A proline gives this target site its character: it sits between a phenylalanine and a leucine, making a greasy patch with charged helix residues on one side and a polar loop on the other. The target is a DNA-binding transcriptional regulator of the XRE family, a helix-turn-helix domain from Acidaminococcaceae. The binder is a nanobody, and both chains are numbered sequentially, not by an antibody scheme. Everything here is computed, not measured: a structure prediction model supplies the poses, and its interface score, not an assay, settles each outcome.

Target sequence: MSETKSFQEKCRRLGAKIKYYRTIGGMNQTVLANKLGISYQYLSRIECGKQSPSFPLLVALAEELHVDMAELVSERDSRRF

Starting nanobody, the first template: QVQLQESGGGLVQAGGSLRLSCAASRSLRGNALMNWYRQPPGMQRELVATITGGDRTYYADSVKGRFTISRDRARNTVYLQMNSLKPEDTGVYYCNAIEIDEESGAFYYYWGQGTQVTVSS

Co-folded model of the target and the binder:
Amino acid sequence: MSETKSFQEKCRRLGAKIKYYRTIGGMNQTVLANKLGISYQYLSRIECGKQSPSFPLLVALAEELHVDMAELVSERDSRRF
Amino acid sequence: QVQLQESGGGLVQAGGSLRLSCAASRSLRGNALMNWYRQPPGMQRELVATITGGDRTYYADSVKGRFTISRDRARNTVYLQMNSLKPEDTGVYYCNAIEIDEESGAFYYYWGQGTQVTVSS
């Protein structure tokens, strides 16, 4: 697997977890995007794995989603409870 | 392209307070994250506090309840109010800004030169 493909896969996994925890928490993209100070389109690209967040933005995401950072960056599935 | 200048560091006794300021040379984009990092002696730089473009604030566990980040958009300035200072808070404090070009997805990182904070027991 190339370095680029591994990075793309990590971005897709992270984005999927962000979307998962946002959705089960009942928060729409616009609300979360406003808290972060970004557009919903930019957040959507993050959730689709087409854009990686900066580290401080990832910290903000974890806090707003009420999820440990370790859970967001984990390679295991987000199935819980 | 953006210069960040920290001020307000110094020597203070444990239990004291300091207020750091970080002035930007121009207005930043509305999506900009403003951050404070610190580097303790002989250690790696660590994130201390973040304020998002939406004015949400986040803190490292080690400083929660003692430090407050805030911003004055009219003055292009971000502050770090540091209360109940401890010797372990000693280090060089750096201001950091991250602007996002949402069209391209590019990040633009700006760093200040740092200001020394020394907390004596």

The proline is target Pro56. In the starting model, binder Leu33, Asn35 and Ile98 rest against it. Binder Arg56 and Tyr58 reach the charged helix residues, while the long CDR3 loop runs along target Ile38, Ser39, Tyr42 and the Gln51 to Ser54 loop. Each mutant below is compared with the template current at that point.

If we introduce Asn31Ser in CDR1 together with Glu102Asp in CDR3, should we expect the binder to improve?

Result: No, expect a large predicted decline. In the template, Asn31 only grazes target Gly37 and Ile38. Glu102 does far more: its side chain hydrogen-bonds to Ser39, both side chain and backbone, and its own backbone bonds to Arg45. The mutant has no reliable pose, so its new contacts are unknown. Aspartate keeps the charge but is shorter, which may cost reach; the pair leaves the blame unassigned.

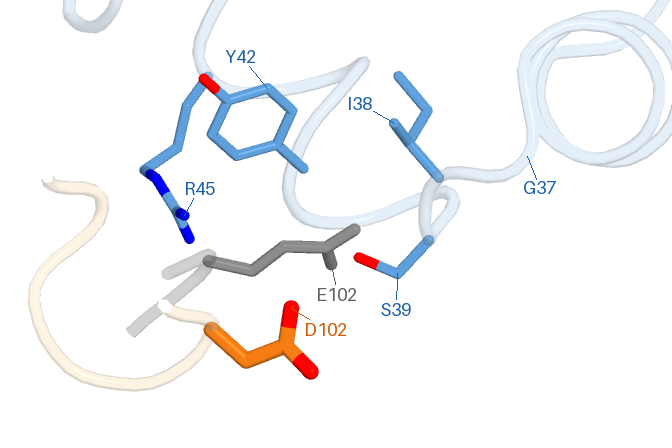
Glu102Asp modelled on the earlier pose, with the old side chain gray, the new one orange and target residues, including Ser39, Tyr42 and Arg45, blue. Here and below, any dashes link polar atoms that lie close in one sampled model; the text goes by what most predictions agree on, which may be fewer bonds.

Would Thr50Trp plus Arg56Glu, both in CDR2, make the binder better?

Result: Probably not; the predicted binding looks unchanged. Thr50 hardly meets Pro56, whereas Trp50 lies against Pro56 and Val59 and hydrogen-bonds to the backbone of Pro56. Arg56 starts out paired with target Glu64 but near the like charge of Lys35; Glu56 still rests on Lys35 and now has Glu64 as its like-charged neighbour. Perhaps gains and losses cancel, though the pair cannot show which mutation does what.

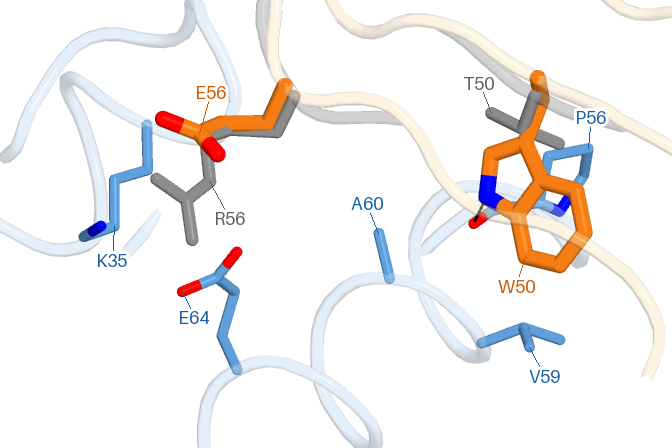
Thr50Trp and Arg56Glu, shown with target Lys35, Pro56, Val59, Ala60 and Glu64.

Rate Gly53Asn, in CDR2: helps, hurts, or neutral?

Result: Hurts, and by a wide predicted margin. Gly53 has only light contact with target Leu36 and Gly37, so little visible interaction is at stake. The model settles on no dependable placement for Asn53. A plausible reason is size: asparagine adds a side chain where glycine has none, close to the target surface.

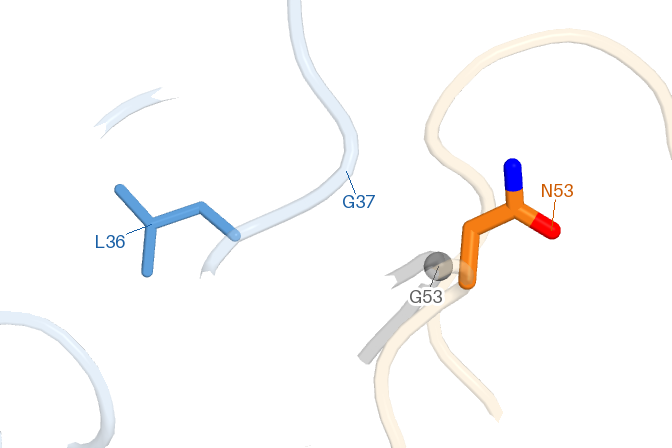
Gly53Asn modelled on the earlier pose, beside target Leu36 and Gly37.

Give a verdict on Thr52Val, also in CDR2: tighter, looser, or same binding?

Result: Same, as far as the model can tell. Thr52 lies on target Leu36 and its side chain hydrogen-bonds to the backbone of Lys35. Val52 gives up that bond but stays on Leu36. Valine is similar in size and more hydrophobic, so a better match to leucine may offset the lost bond.

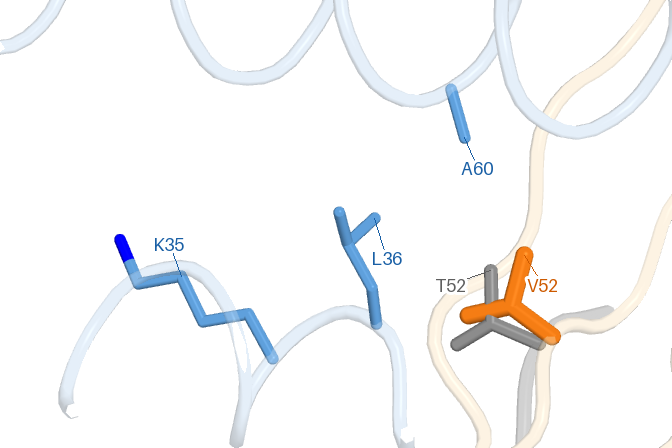
Thr52Val, shown with target Lys35, Leu36 and Ala60.

Is complex formation with the target favoured or disfavoured by Leu33Arg, in CDR1?

Result: Disfavoured, with a large predicted loss. Leu33 nestles against target Pro56 and Leu57, a hydrophobic pairing. With Arg33 the model offers no trustworthy arrangement to inspect. The likely problem is a long, charged side chain facing a greasy patch.

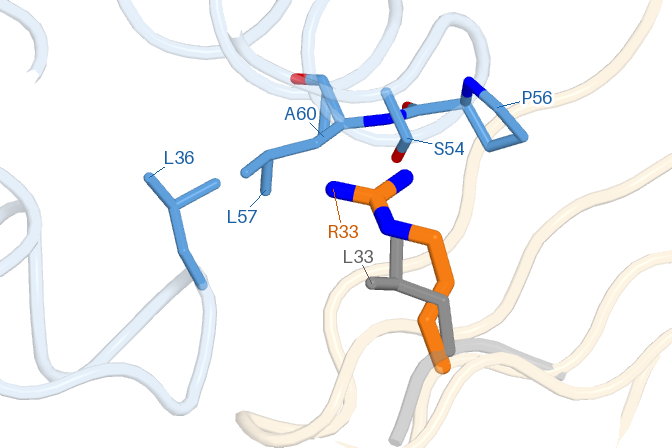
Leu33Arg modelled on the earlier pose, among target Leu36, Ser54, Pro56, Leu57 and Ala60.

If we introduce Ile100Tyr, in CDR3, should we expect the binder to improve?

Result: No, expect a steep predicted decline. Ile100 sits against target Tyr42. One might hope for two aromatic rings side by side, but the model cannot place Tyr100 with confidence. Tyrosine is bulkier than isoleucine and carries a polar hydroxyl, so it may simply not fit the space that isoleucine fills.

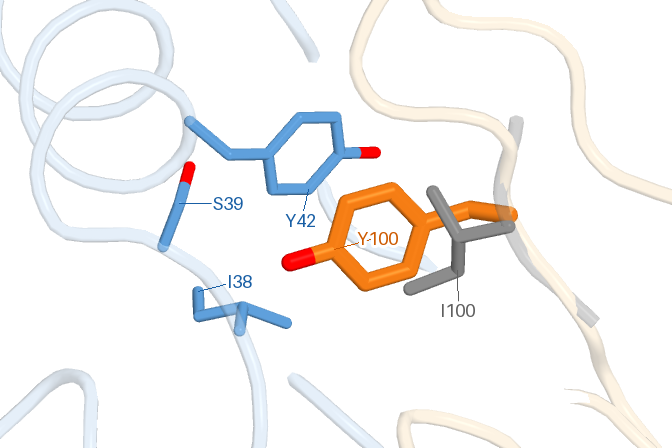
Ile100Tyr modelled on the earlier pose, near target Ile38, Ser39 and Tyr42.

Would Gly30Lys in CDR1, combined with Thr52Val in CDR2, make the binder better?

Result: Probably, yes; a plain improvement is predicted, and both mutations enter the template. Val52 again trades the bond to Lys35 for contact with Leu36 alone. Lys30, like Gly30, only skims target Gly37. Elsewhere, binder Gly53 gains a backbone-to-backbone hydrogen bond with Leu36, and binder Lys64 forms a salt bridge with Glu63. Since Thr52Val alone looks neutral, Gly30Lys or the combination seems to matter, but the direct contacts of Lys30 do not explain how.

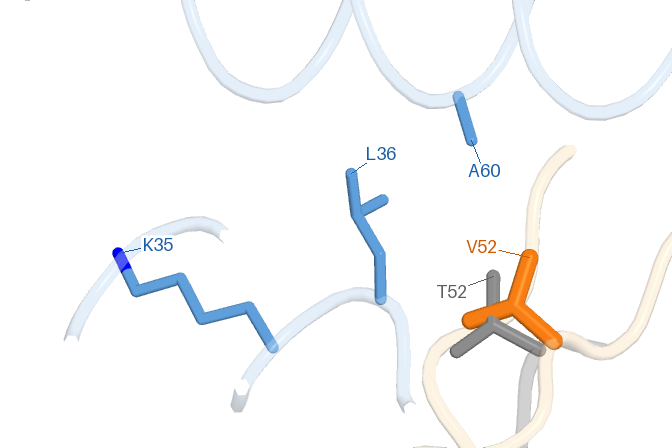
Thr52Val from this double mutant, shown with target Lys35, Leu36 and Ala60.

Rate Leu33Thr: helps, hurts, or neutral?

Result: Hurts; the predicted loss is clear. Thr33 still touches Pro56 but no longer reaches Leu57. Nearby, Asn35 lets go of Pro56 and framework Leu47 loses Phe55 and Pro56. New contacts at Gly37, and between Val52 and Pro56, do not make up for this. Threonine is smaller and more polar than leucine, so it probably fills the greasy patch less well.

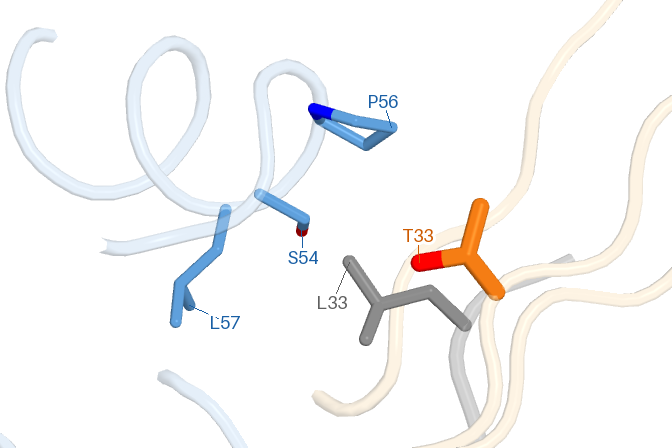
Leu33Thr, shown with target Ser54, Pro56 and Leu57.

Give a verdict on Gly105Tyr, in CDR3: tighter, looser, or same binding?

Result: Looser, by a large predicted margin. Gly105 uses its backbone to hydrogen-bond to target Gln51, a contact that depends on the loop coming close. The model cannot say where Tyr105 would settle. Its bulky ring plausibly keeps the loop from approaching as glycine does.

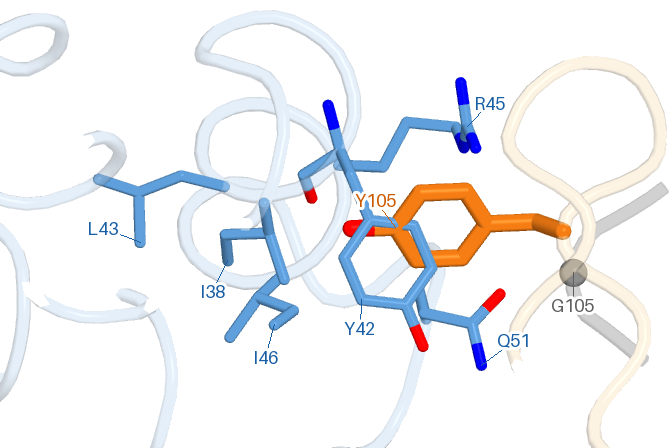
Gly105Tyr modelled on the earlier pose, among target residues including Tyr42, Arg45 and Gln51.

Is complex formation with the target favoured or disfavoured by Gly105Asp together with Tyr109Phe, both in CDR3?

Result: Disfavoured, again with a large predicted loss. The template has the Gly105 backbone bond to Gln51, while Tyr109 merely brushes Ser54. Neither replacement gets a position worth interpreting. Aspartate is much smaller than tyrosine, yet still adds a side chain at 105, so even modest bulk may be unwelcome there. Tyr109Phe is not separated out, so its share stays open.

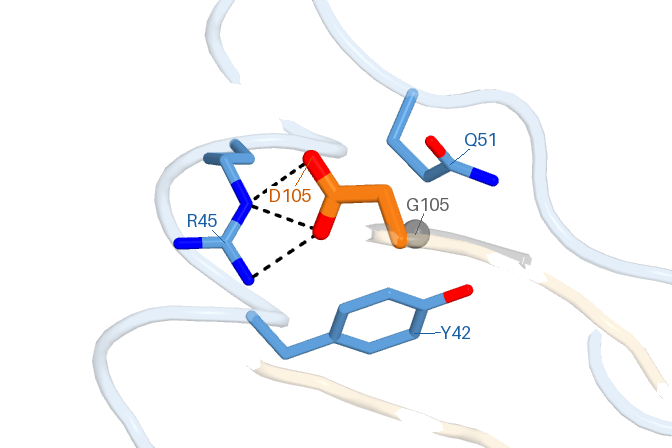
Gly105Asp, shown with target Tyr42, Arg45 and Gln51.

If we introduce Gly54Ala, in CDR2, should we expect the binder to improve?

Result: No, expect a sharp predicted decline. Gly54 lightly touches target Asn34, Lys35, Leu36 and Gly37. Alanine adds just one methyl group, yet the model loses its grip on the pose. Either the space is very tight or the loop needs glycine's flexibility; the contacts cannot decide between these.

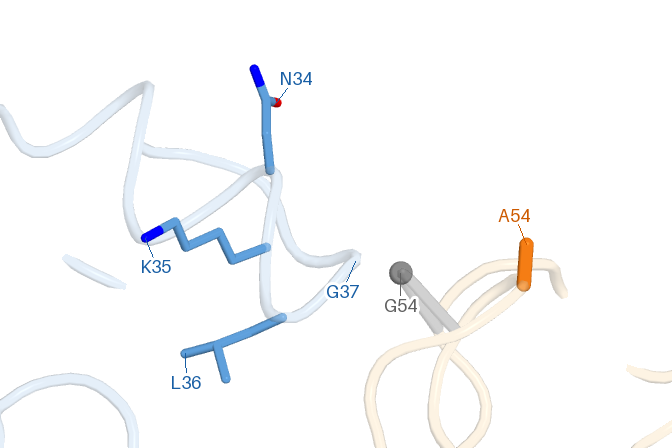
Gly54Ala modelled on the earlier pose, beside target Asn34, Lys35, Leu36 and Gly37.

Would Glu102Asp plus Tyr109His, both in CDR3, make the binder better?

Result: Probably not; it looks much worse in the prediction. Glu102 brings its paired hydrogen bonds to Ser39 and its contact with Ile38 and Tyr42, whereas Tyr109 offers little more than a touch on Ser54. The mutant's pose is too uncertain to read. The shorter acid may fall short of Ser39, but this pair alone cannot prove it.

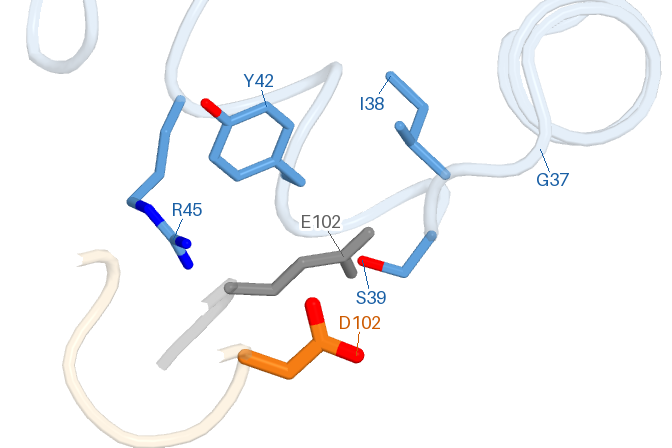
Glu102Asp modelled on the earlier pose, near target residues including Ile38, Ser39 and Tyr42.

Rate Tyr109His on its own: helps, hurts, or neutral?

Result: Helps; a plain gain is predicted, and His109 joins the template. Tyr109 has only its faint contact with Ser54, and His109 has no lasting contact with the target at all. The contacts therefore do not explain the gain. The comparison does clarify the preceding pair: as Tyr109His is favourable alone, Glu102Asp most likely causes that decline.

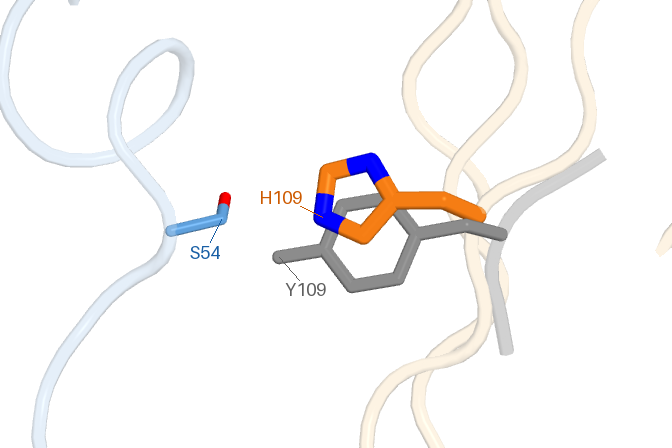
Tyr109His, shown with target Ser54.

Give a verdict on Phe107Glu, in CDR3: tighter, looser, or same binding?

Result: Tighter, with a large predicted improvement, and Glu107 is carried forward. Phe107 lies on target Pro53 and Ser54. Glu107 makes only glancing contact with Tyr42 and the Gln51 to Ser54 loop, while Glu102 gains contact with Ser39. An acid may suit this partly polar loop better than a greasy ring does, but such light contacts do not account for the size of the gain.

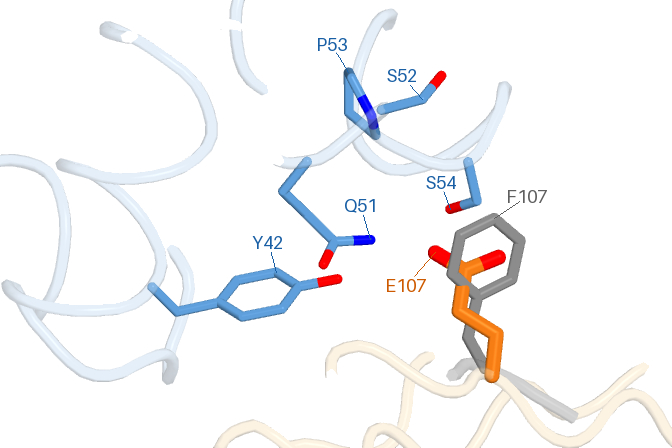
Phe107Glu, shown with target Tyr42, Gln51, Ser52, Pro53 and Ser54.

Is complex formation with the target favoured or disfavoured by Leu33Pro?

Result: Disfavoured; the predicted loss is plain. Leu33 holds Pro56 and Leu57, and Pro33 keeps no consistent hold on either. Proline is hydrophobic too, so greasiness alone is not enough; its smaller, rigid shape probably cannot fill leucine's place.

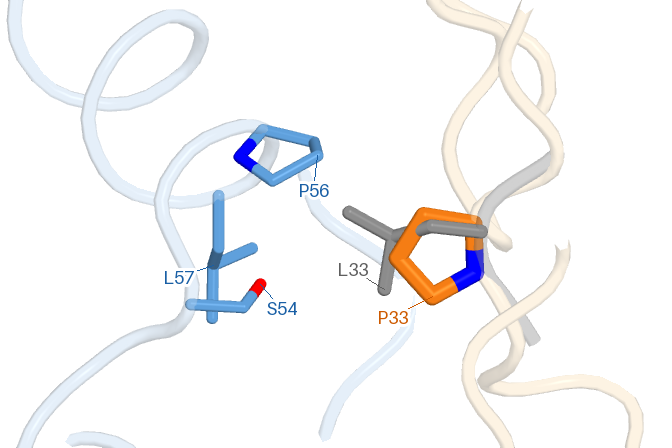
Leu33Pro, shown with target Ser54, Pro56 and Leu57.

If we introduce Ser104Gln, in CDR3, should we expect the binder to improve?

Result: No, expect no meaningful change in predicted binding. Ser104 just reaches target Arg45, and Gln104 finds no stable partner. A longer polar side chain replaces a short one where little contact exists to win or lose.

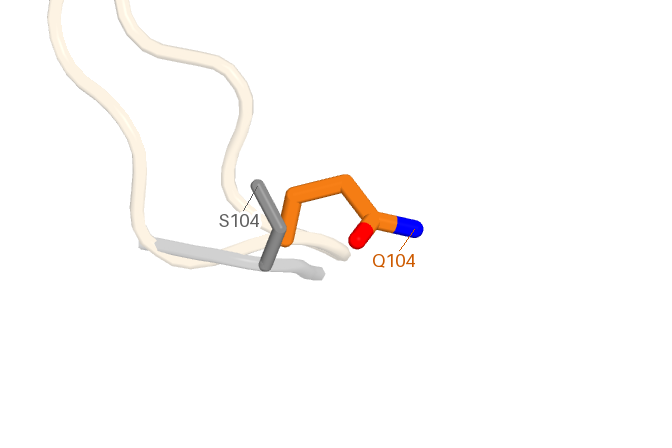
Ser104Gln, with no target residue close enough to be drawn.

Would Asn31Ser in CDR1 plus Val52Phe in CDR2 make the binder better?

Result: Probably not; it looks far worse by prediction. Asn31 sits at the edge of Gly37, and Val52 covers Leu36. No firm pose emerges for the mutant. Phenylalanine is hydrophobic like valine but much larger, so crowding is a reasonable suspicion; the contribution of Asn31Ser remains unknown.

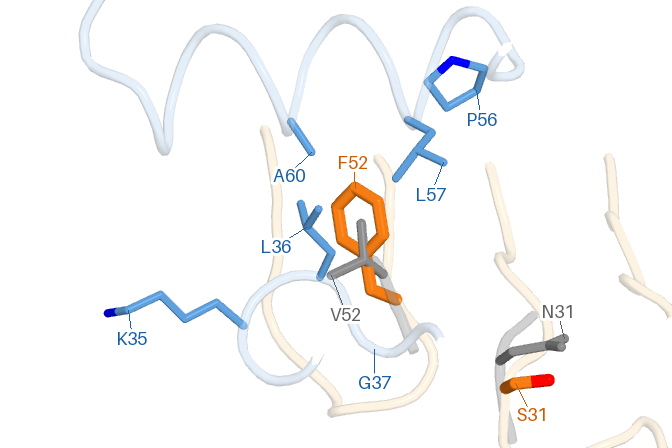
Val52Phe and Asn31Ser, shown with target residues including Leu36, Gly37 and Pro56.

Rate Asn31Asp: helps, hurts, or neutral?

Result: Hurts, with a large predicted loss. Asp31 touches Gly37 as lightly as Asn31 does, but the backbone bond between binder Gly53 and target Leu36 disappears. The mutation adds a negative charge at nearly constant size, so charge is the likelier culprit, perhaps acting through the neighbouring loop.

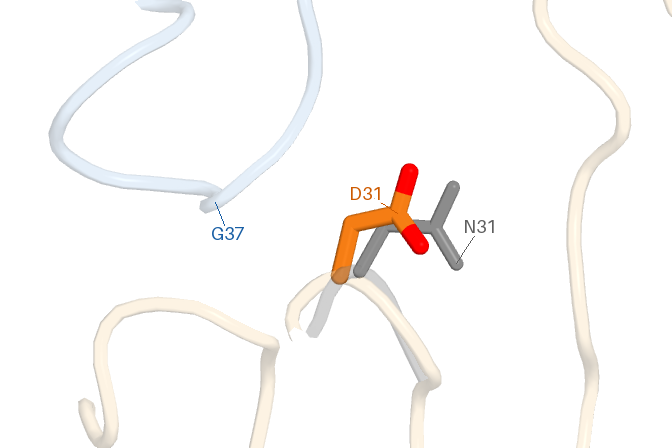
Asn31Asp, shown with target Gly37.

The best design overall is therefore the template carrying Gly30Lys, Thr52Val, Tyr109His and Phe107Glu, with a large predicted improvement over the start.

Final nanobody: QVQLQESGGGLVQAGGSLRLSCAASRSLRKNALMNWYRQPPGMQRELVATIVGGDRTYYADSVKGRFTISRDRARNTVYLQMNSLKPEDTGVYYCNAIEIDEESGAEYHYWGQGTQVTVSS

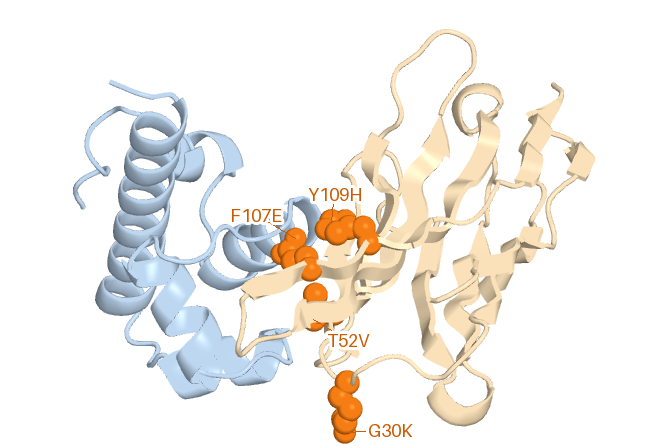
The whole final complex, with the target pale blue, the binder pale orange and the side chains that differ from the start as orange spheres.

What does this target want from a binder? Around Pro56 and Leu57, the predictions favor a full-sized, flexible hydrophobic side chain, leucine at binder position 33; arginine, threonine and proline all lose ground there. Ile100 against Tyr42 looks better than tyrosine. At Ser39, they favor glutamate at 102 over the shorter aspartate. Glycine is preferred at 53, 54 and 105, where every added side chain tried coincides with a large loss, although one test at 105 includes a second mutation.

Position 52 accepts threonine or valine over Leu36, while phenylalanine is suspect but untested alone. Asn31 is best left in place: aspartate is unfavourable, and serine appears only in losing pairs. Along the loop from Gln51 to Ser54, glutamate at 107 is favoured over phenylalanine, and histidine at 109 over tyrosine, for reasons the contacts leave unclear. Lysine at 30 is promising but never isolated. Tyr58 and Ile98 hold steady contacts, yet no mutant tests them.